# Side-chain substitutions in a minibinder against the copper chaperone PCu(A)C

Target, copper chaperone PCu(A)C: MKLGLALMLAMGTAAAHDYQVGELKIAHPWTRATPPAAKMGGVFLSVNNLSKEGDTLLKAESEVAEQAELHQMSMVDGVMKMRQVPSINVPASGEVKLAPGGLHIMLINLKQALKEGEKIPLKLTFAKAGTVEVKVRVEAMGSQGVAPGAAH

Starting binder: SEEEERRRRLERLLREARRFLRRYIRERRRRGLPATYEVVGQALMQRFGPRVADIVSMHYLRDELAQ

Predicted complex (target, then binder):
């Protein structure tokens, strides 16, 4: 009986946008299409660490922007705050999520507008796992990304 | 289509919010008041709600404060 095998083959392409470097899995990198005249944009993704040792995201770079920074947005007593952070910890045997309203990669001085449906390169450097390039999907201008329940 | 119409409405709202933040920053500076990310972001939040404030802050605010 080959039914189980055929089903597995039909489902085998669902993870096309996952990336791996060392024991880190990077999932669903995305950004918004830029609104008019915007020169900045946020990039969002998750990192799952399969290792029993933590890691640290040190740096991001993309040819589409002059520079990239690691940022944290937070809401404290109804006040929106954003600050640059020197690095982002990836917990041992855990996950870190970069999402709107929280941690993100800021692309600064974009060389061109980001258009919905494009993919842009992003190079990520981790202290232990090393460097990996991912393709960031450009989503709709108003996109909020993954379902809210994943933000816990 | 409905999606195109929603996109156009969002674009109009983002243009309005950008004009607001530019005027707000300029007026505060003229009065000698602080025009920081937090102060201007709060004004955006209060006037336009969290979604528009997030997008406008992400894409425009740092550059507008640097002017």

All structures and binding changes described here were predicted by a computational model, not observed experimentally.

## Round 1: Y60W

Y60W was predicted to destabilize the complex severely. From binder helix 3, Y60 had rested against target P35 and A38 and hydrogen-bonded to the backbone of P36. With tryptophan, no reliable pose emerged. The larger indole probably fitted this loop poorly, and it lacked tyrosine's hydroxyl.

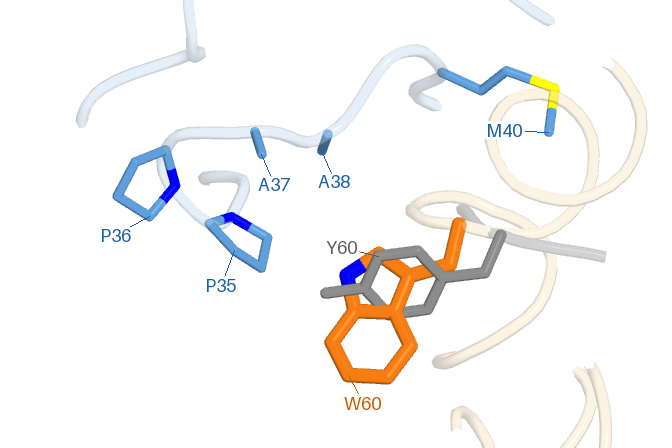
Y60W beside target P35, P36 and A38, with the old side chain gray, the new one orange and target residues blue. Here and below, any dashes link polar atoms that lie close in one sampled model; the discussion ignores those that don't recur across predictions.

## Round 2: M58I

The calculation favored M58I, which became the parent. M58, in helix 3, had lain against target strand residues G42, F44, H104 and M106. Isoleucine kept F44 and M106 and reached G41, while binder R62 picked up target I108 and binder D63 left target M40. A shorter, stiffer hydrophobe may have settled onto this surface at a lower entropic cost.

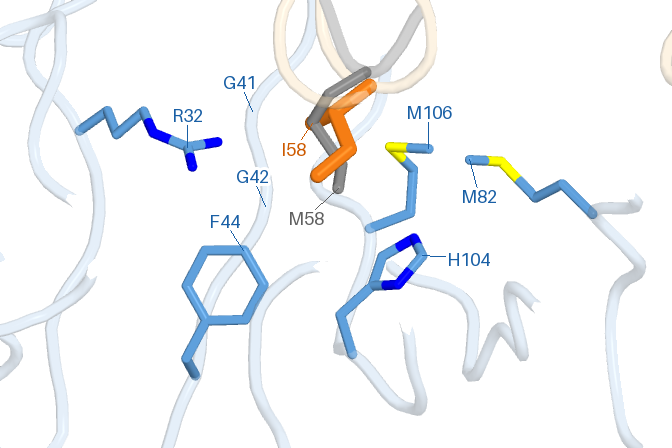
M58I with target G41, G42, F44, H104 and M106.

## Round 3: R7K/E38D

R7K/E38D was much less likely to bind, by the model. In helix 1, lysine lost the glancing contact R7 had made with target M141. In helix 2, the shorter aspartate kept target K81 but not V79, and binder S57 came away from target M80. Both substitutions preserved charge, so reach or helix stability may have mattered, aspartate being a poorer helix former than glutamate.

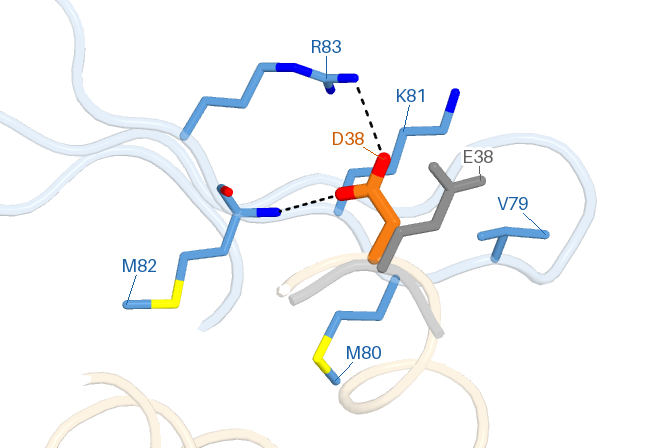
E38D beside target V79, M80 and K81.

## Round 4: Y37F/R51F

The predicted effect of Y37F/R51F was positive, and both were carried forward. Y37 had touched only target M82, whereas phenylalanine spread across M80, K81 and M82. In helix 3, F51 exchanged arginine's hydrogen bond to the target G142 backbone for packing against G142 and Q144. Aromatic rings pair well with methionine and exposed glycine backbone, so either substitution could have helped.

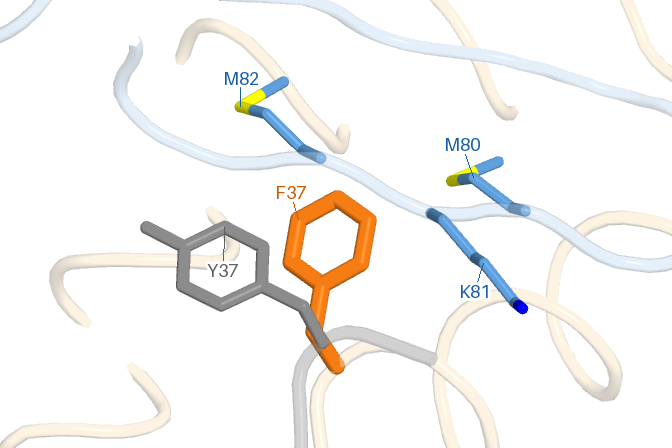
Y37F against target M80, K81 and M82.

## Round 5: I58P

I58P was strongly disfavored by the calculation. I58 had covered target G41, F44 and M106, but the proline variant could not be placed with confidence. Proline lacks the amide hydrogen a helix needs, and probably distorted helix 3 as well as removing a central hydrophobic contact.

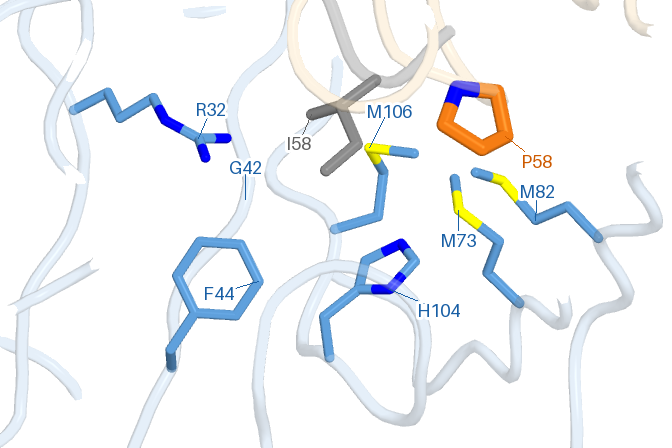
I58P laid onto the parent's pose, near target F44 and M106.

## Round 6: L10Y

With L10Y, the predicted effect was negative. L10, in helix 1, had packed against target M141. Tyrosine met G142 instead, and binder H59 lost target T34. Leucine apparently matched the methionine better than a long ring with a polar tip did.

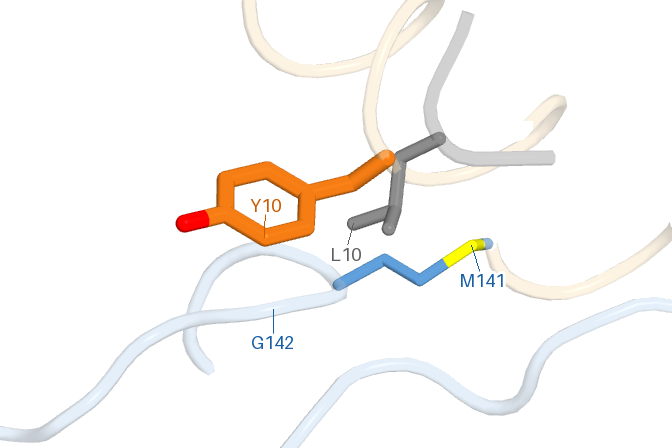
L10Y beside target M141 and G142.

## Round 7: F37W/I58P/Y60L

F37W/I58P/Y60L was predicted to be highly deleterious. No dependable pose remained to replace the contacts of F37 with target M80–M82, I58 with the target strands, and Y60 with the target P35–A38 loop. I58P had done this by itself, so little could be learned about the other two.

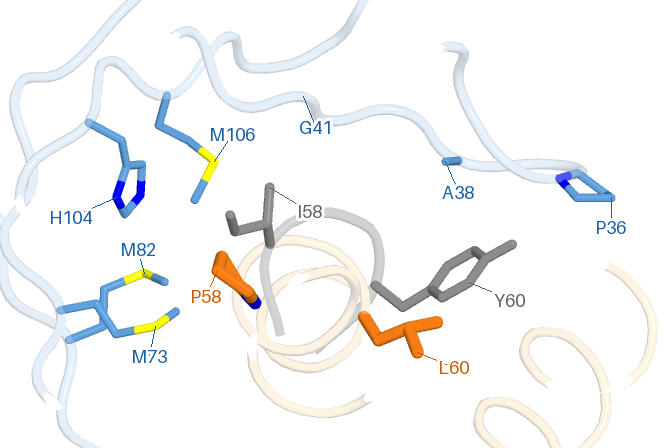
I58P and Y60L laid onto the parent's pose, with target P36, A38, G41 and M106.

## Round 8: R7E/Q46R/D54E

R7E/Q46R/D54E was predicted to stabilize the complex and became the parent. In helix 3, E54 kept aspartate's salt bridge to target R32 and, being one methylene longer, also reached M73, M75 and P100. Nearby, binder I58 traded target F44 for M73 and H104.

E7 packed against target M141 and hydrogen-bonded to its backbone, although it sat near the like charge of target E116. Binder position 46, in helix 2, made no lasting contact before or after. The broader packing around E54 was a plausible source of the gain, but no substitution was tested alone.

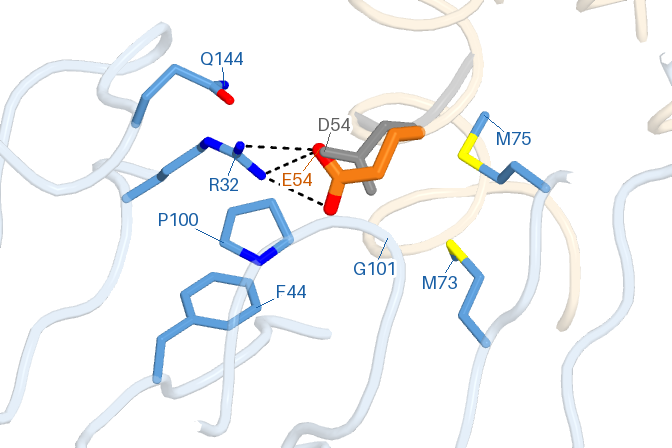
D54E among target R32, M73, M75 and P100.

## Round 9: L14W/E38D

The calculation weighed heavily against L14W/E38D. In helix 1, tryptophan touched target P35 and M141 just as leucine had, and D38 met target V79 and K81, where E38 had only brushed M80 and K81. Elsewhere, binder F37, I58 and H59 lost target M80, M73 and T34, respectively, although I58 regained F44. The indole may have shifted the binder, but E38D had now appeared in two poor variants and was equally suspect.

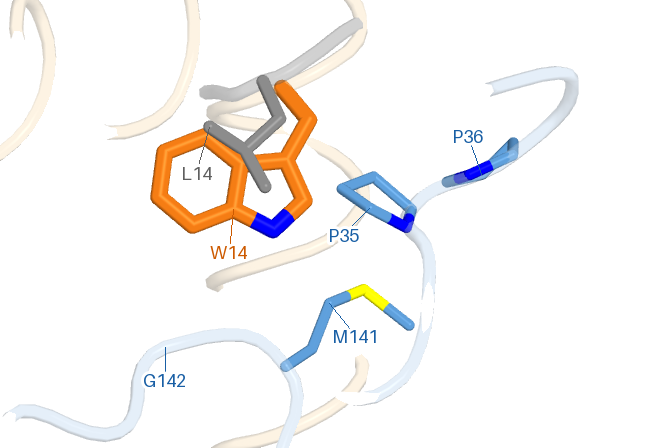
L14W beside target P35 and M141.

## Round 10: M45Q/A53V/E54R

A large destabilization was predicted for M45Q/A53V/E54R. M45, in helix 2, had nestled against target M75, G78 and M80, while the polar glutamine only grazed the first two. V53, in helix 3, improved on alanine's faint contact with target M80. R54 lost the salt bridge and E54's packing, touching only target G101. Putting a positive charge near target R32 was probably costly, as was weakening the methionine cluster.

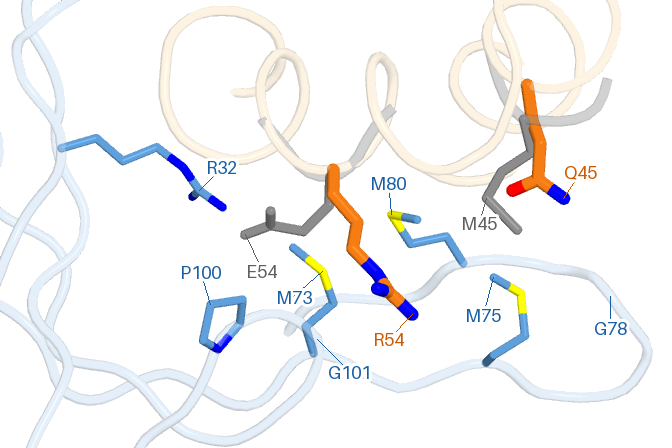
E54R and M45Q with target R32, M75, G78, M80 and G101.

## Round 11: E38Q/Y60V

By the model, E38Q/Y60V was far less likely to bind, and its pose was uncertain. E38 had only skimmed target M80 and K81, whereas Y60 had both packed against and hydrogen-bonded to the target P35–A38 loop. Valine, small and without a polar group, seemed the likelier cause, though the pair was not separated.

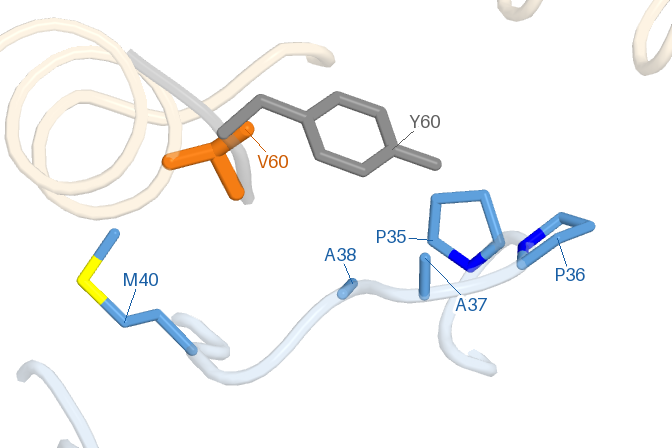
Y60V laid onto the parent's pose, beside target P35, P36 and A38.

## Round 12: E7Q

E7Q was predicted to be neutral, and the parent was kept. Glutamine removed the like-charge pairing with target E116 but also gave up the packing and backbone hydrogen bond at target M141. Either these effects cancelled or neither counted for much.

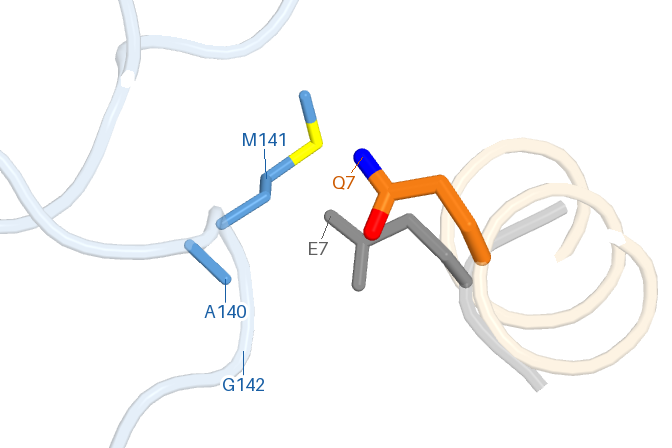
E7Q near target A140, M141 and G142.

## Round 13: L14R/A53N/E54I

The predicted effect of L14R/A53N/E54I was strongly negative, with no credible pose. The variant placed a charge where L14 had met target P35 and M141, put a polar amide near target M80, and removed the acid paired with target R32. Any of these could have contributed.

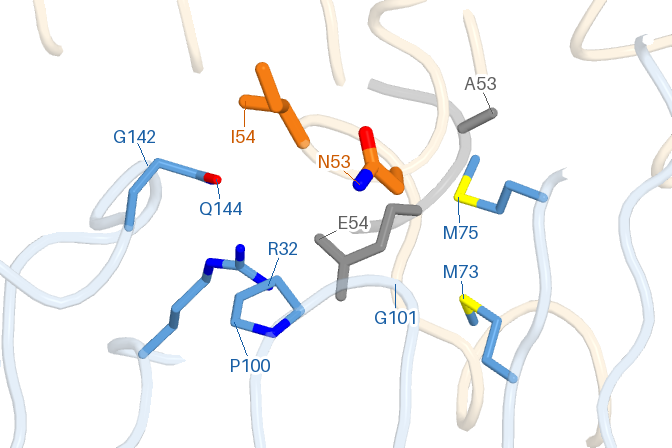
E54I and A53N laid onto the parent's pose, with target R32, M73, M75 and P100.

## Round 14: F51N/E54L

F51N/E54L was disfavored by the calculation. N51 replaced the ring's packing on target G142 and Q144 with a hydrogen bond to Q144. L54 lay against target M73, P100 and G101 but could not pair with R32. Hydrophobic contact at binder position 54 and a new hydrogen bond apparently did not repay the lost salt bridge and ring.

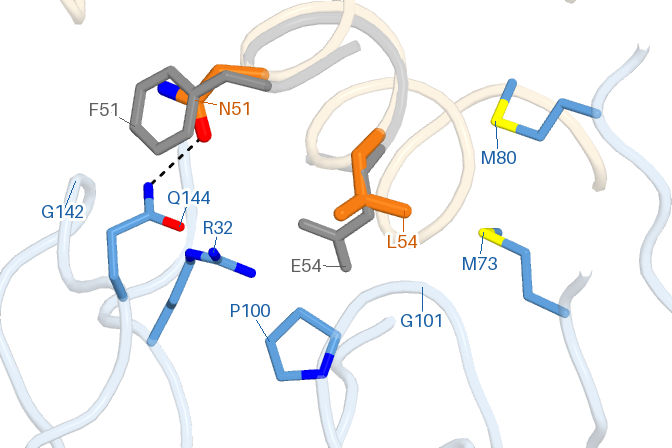
E54L and F51N with target R32, M73, P100, G142 and Q144.

## Round 15: E54D/R62E

The model predicted essentially no change for E54D/R62E, which was not retained. D54 held the salt bridge to target R32 but lost M73, M75 and P100. E62, in helix 3, still packed against target M40, without arginine's salt bridge to target E69. Unless the two substitutions offset each other, the charge at binder position 54 mattered more than the length, and the E69 pairing was dispensable.

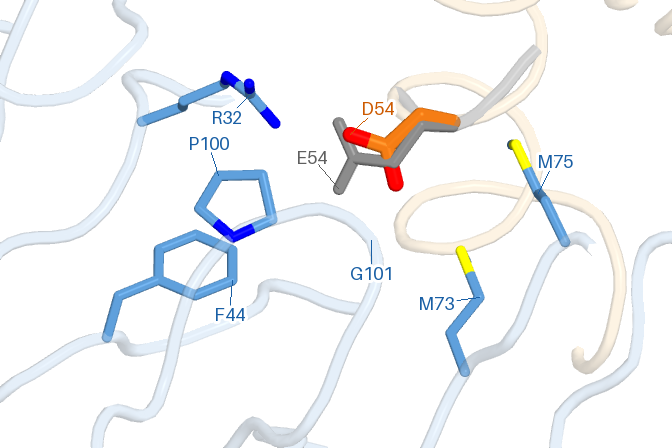
E54D with target R32, M73, M75 and P100.

## Round 16: I55P/I58F/H59R

I55P/I58F/H59R was predicted to destabilize the complex greatly and gave no trustworthy pose. In the parent, I55 had leaned on target R32, and I58 on G41, M73, H104 and M106. H59 had packed against target T34, P35 and A38 and hydrogen-bonded to the M40 backbone. Another proline in helix 3 was a likely culprit, though the two larger side chains may also have crowded the interface.

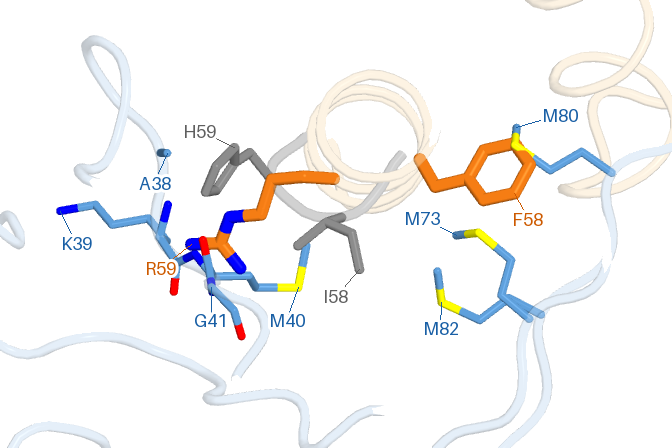
I58F and H59R laid onto the parent's pose, near target A38, M40, G41 and M73.

## Round 17: I55V/S57A

The predicted effect of I55V/S57A was negligible, so the parent stayed. Valine still touched target R32, and alanine still touched target M80. These helix 3 contacts seemed to need neither isoleucine's extra carbon nor serine's hydroxyl.

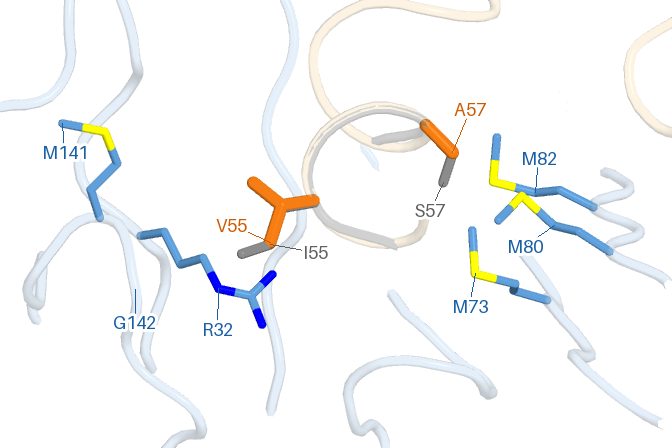
S57A and I55V beside target M80 and R32.

## Round 18: E11V/M45F/E54R

E11V/M45F/E54R came out as markedly deleterious in the prediction. V11, in helix 1, kept target M141 and added P36. F45 retained only M75 of methionine's three target partners, and R54 touched M73 with no salt bridge. Binder F37 and S57 also lost target M80. As in round 10, charge reversal near target R32 coincided with poorer packing at binder position 45, so their costs could not be separated.

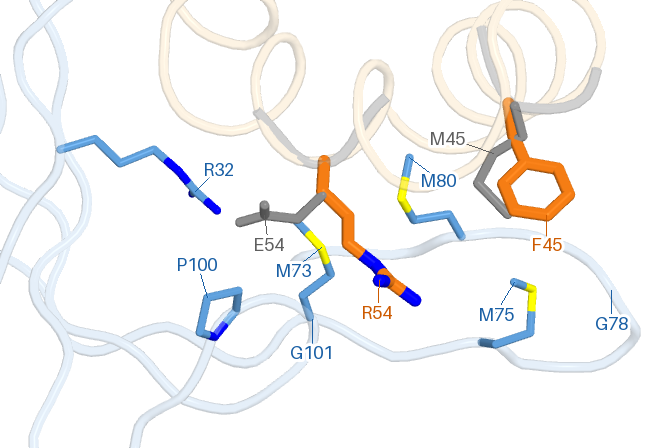
E54R and M45F with target R32, M73, M75 and M80.

## Round 19: F51W

F51W was neither favored nor disfavored by the calculation, and F51 was kept. Tryptophan preserved the packing against target G142 and Q144 and added a hydrogen bond to the G142 backbone. This loop seemed to accept either ring, with no evident reward for the extra bond.

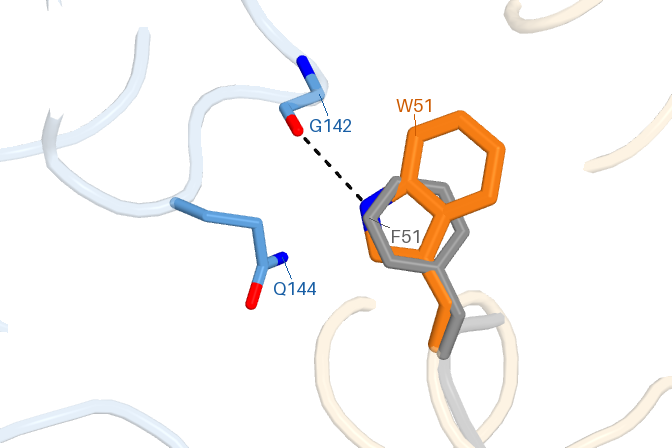
F51W against target G142 and Q144.

## The best design and what the target wants

The round 8 design, R7E/Y37F/Q46R/R51F/D54E/M58I relative to the start, was the best overall. By the model, it was far more likely to bind than the starting binder, and its interface was confidently predicted.

Final binder: SEEEERERRLERLLREARRFLRRYIRERRRRGLPATFEVVGQALMRRFGPFVAEIVSIHYLRDELAQ

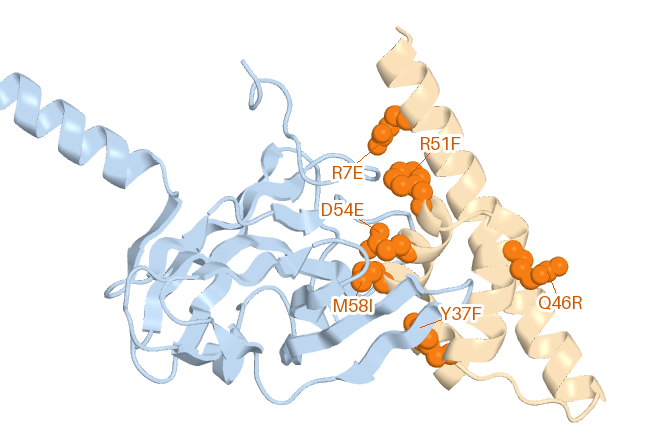
The final complex, with the target pale blue, the binder pale orange and side chains that differ from the start as orange spheres.

The predictions favored an intact binder helix 3 as the core of the interface. It wanted an acid at position 54 for target R32, a compact hydrophobe such as isoleucine at 58 against the target strands, and tyrosine at 60 on the target P35–A38 loop. Binder H59 contacted that loop too, though it was never varied alone.

Around this core, the favored design met the target's methionines with nonpolar side chains: binder F37 and M45 on the target M75–M82 stretch, and binder L10 and L14 on target M141. Phenylalanine or tryptophan suited binder position 51 beside target G142 and Q144. Binder positions 7, 55, 57 and 62 tolerated the changes in the neutral rounds.

The clearest predicted liabilities in the binder were proline in helix 3, tryptophan at 60 and tyrosine at 10. Every variant that removed the acid at 54 or replaced L14, E38 or M45 was also disfavored, although always alongside other substitutions.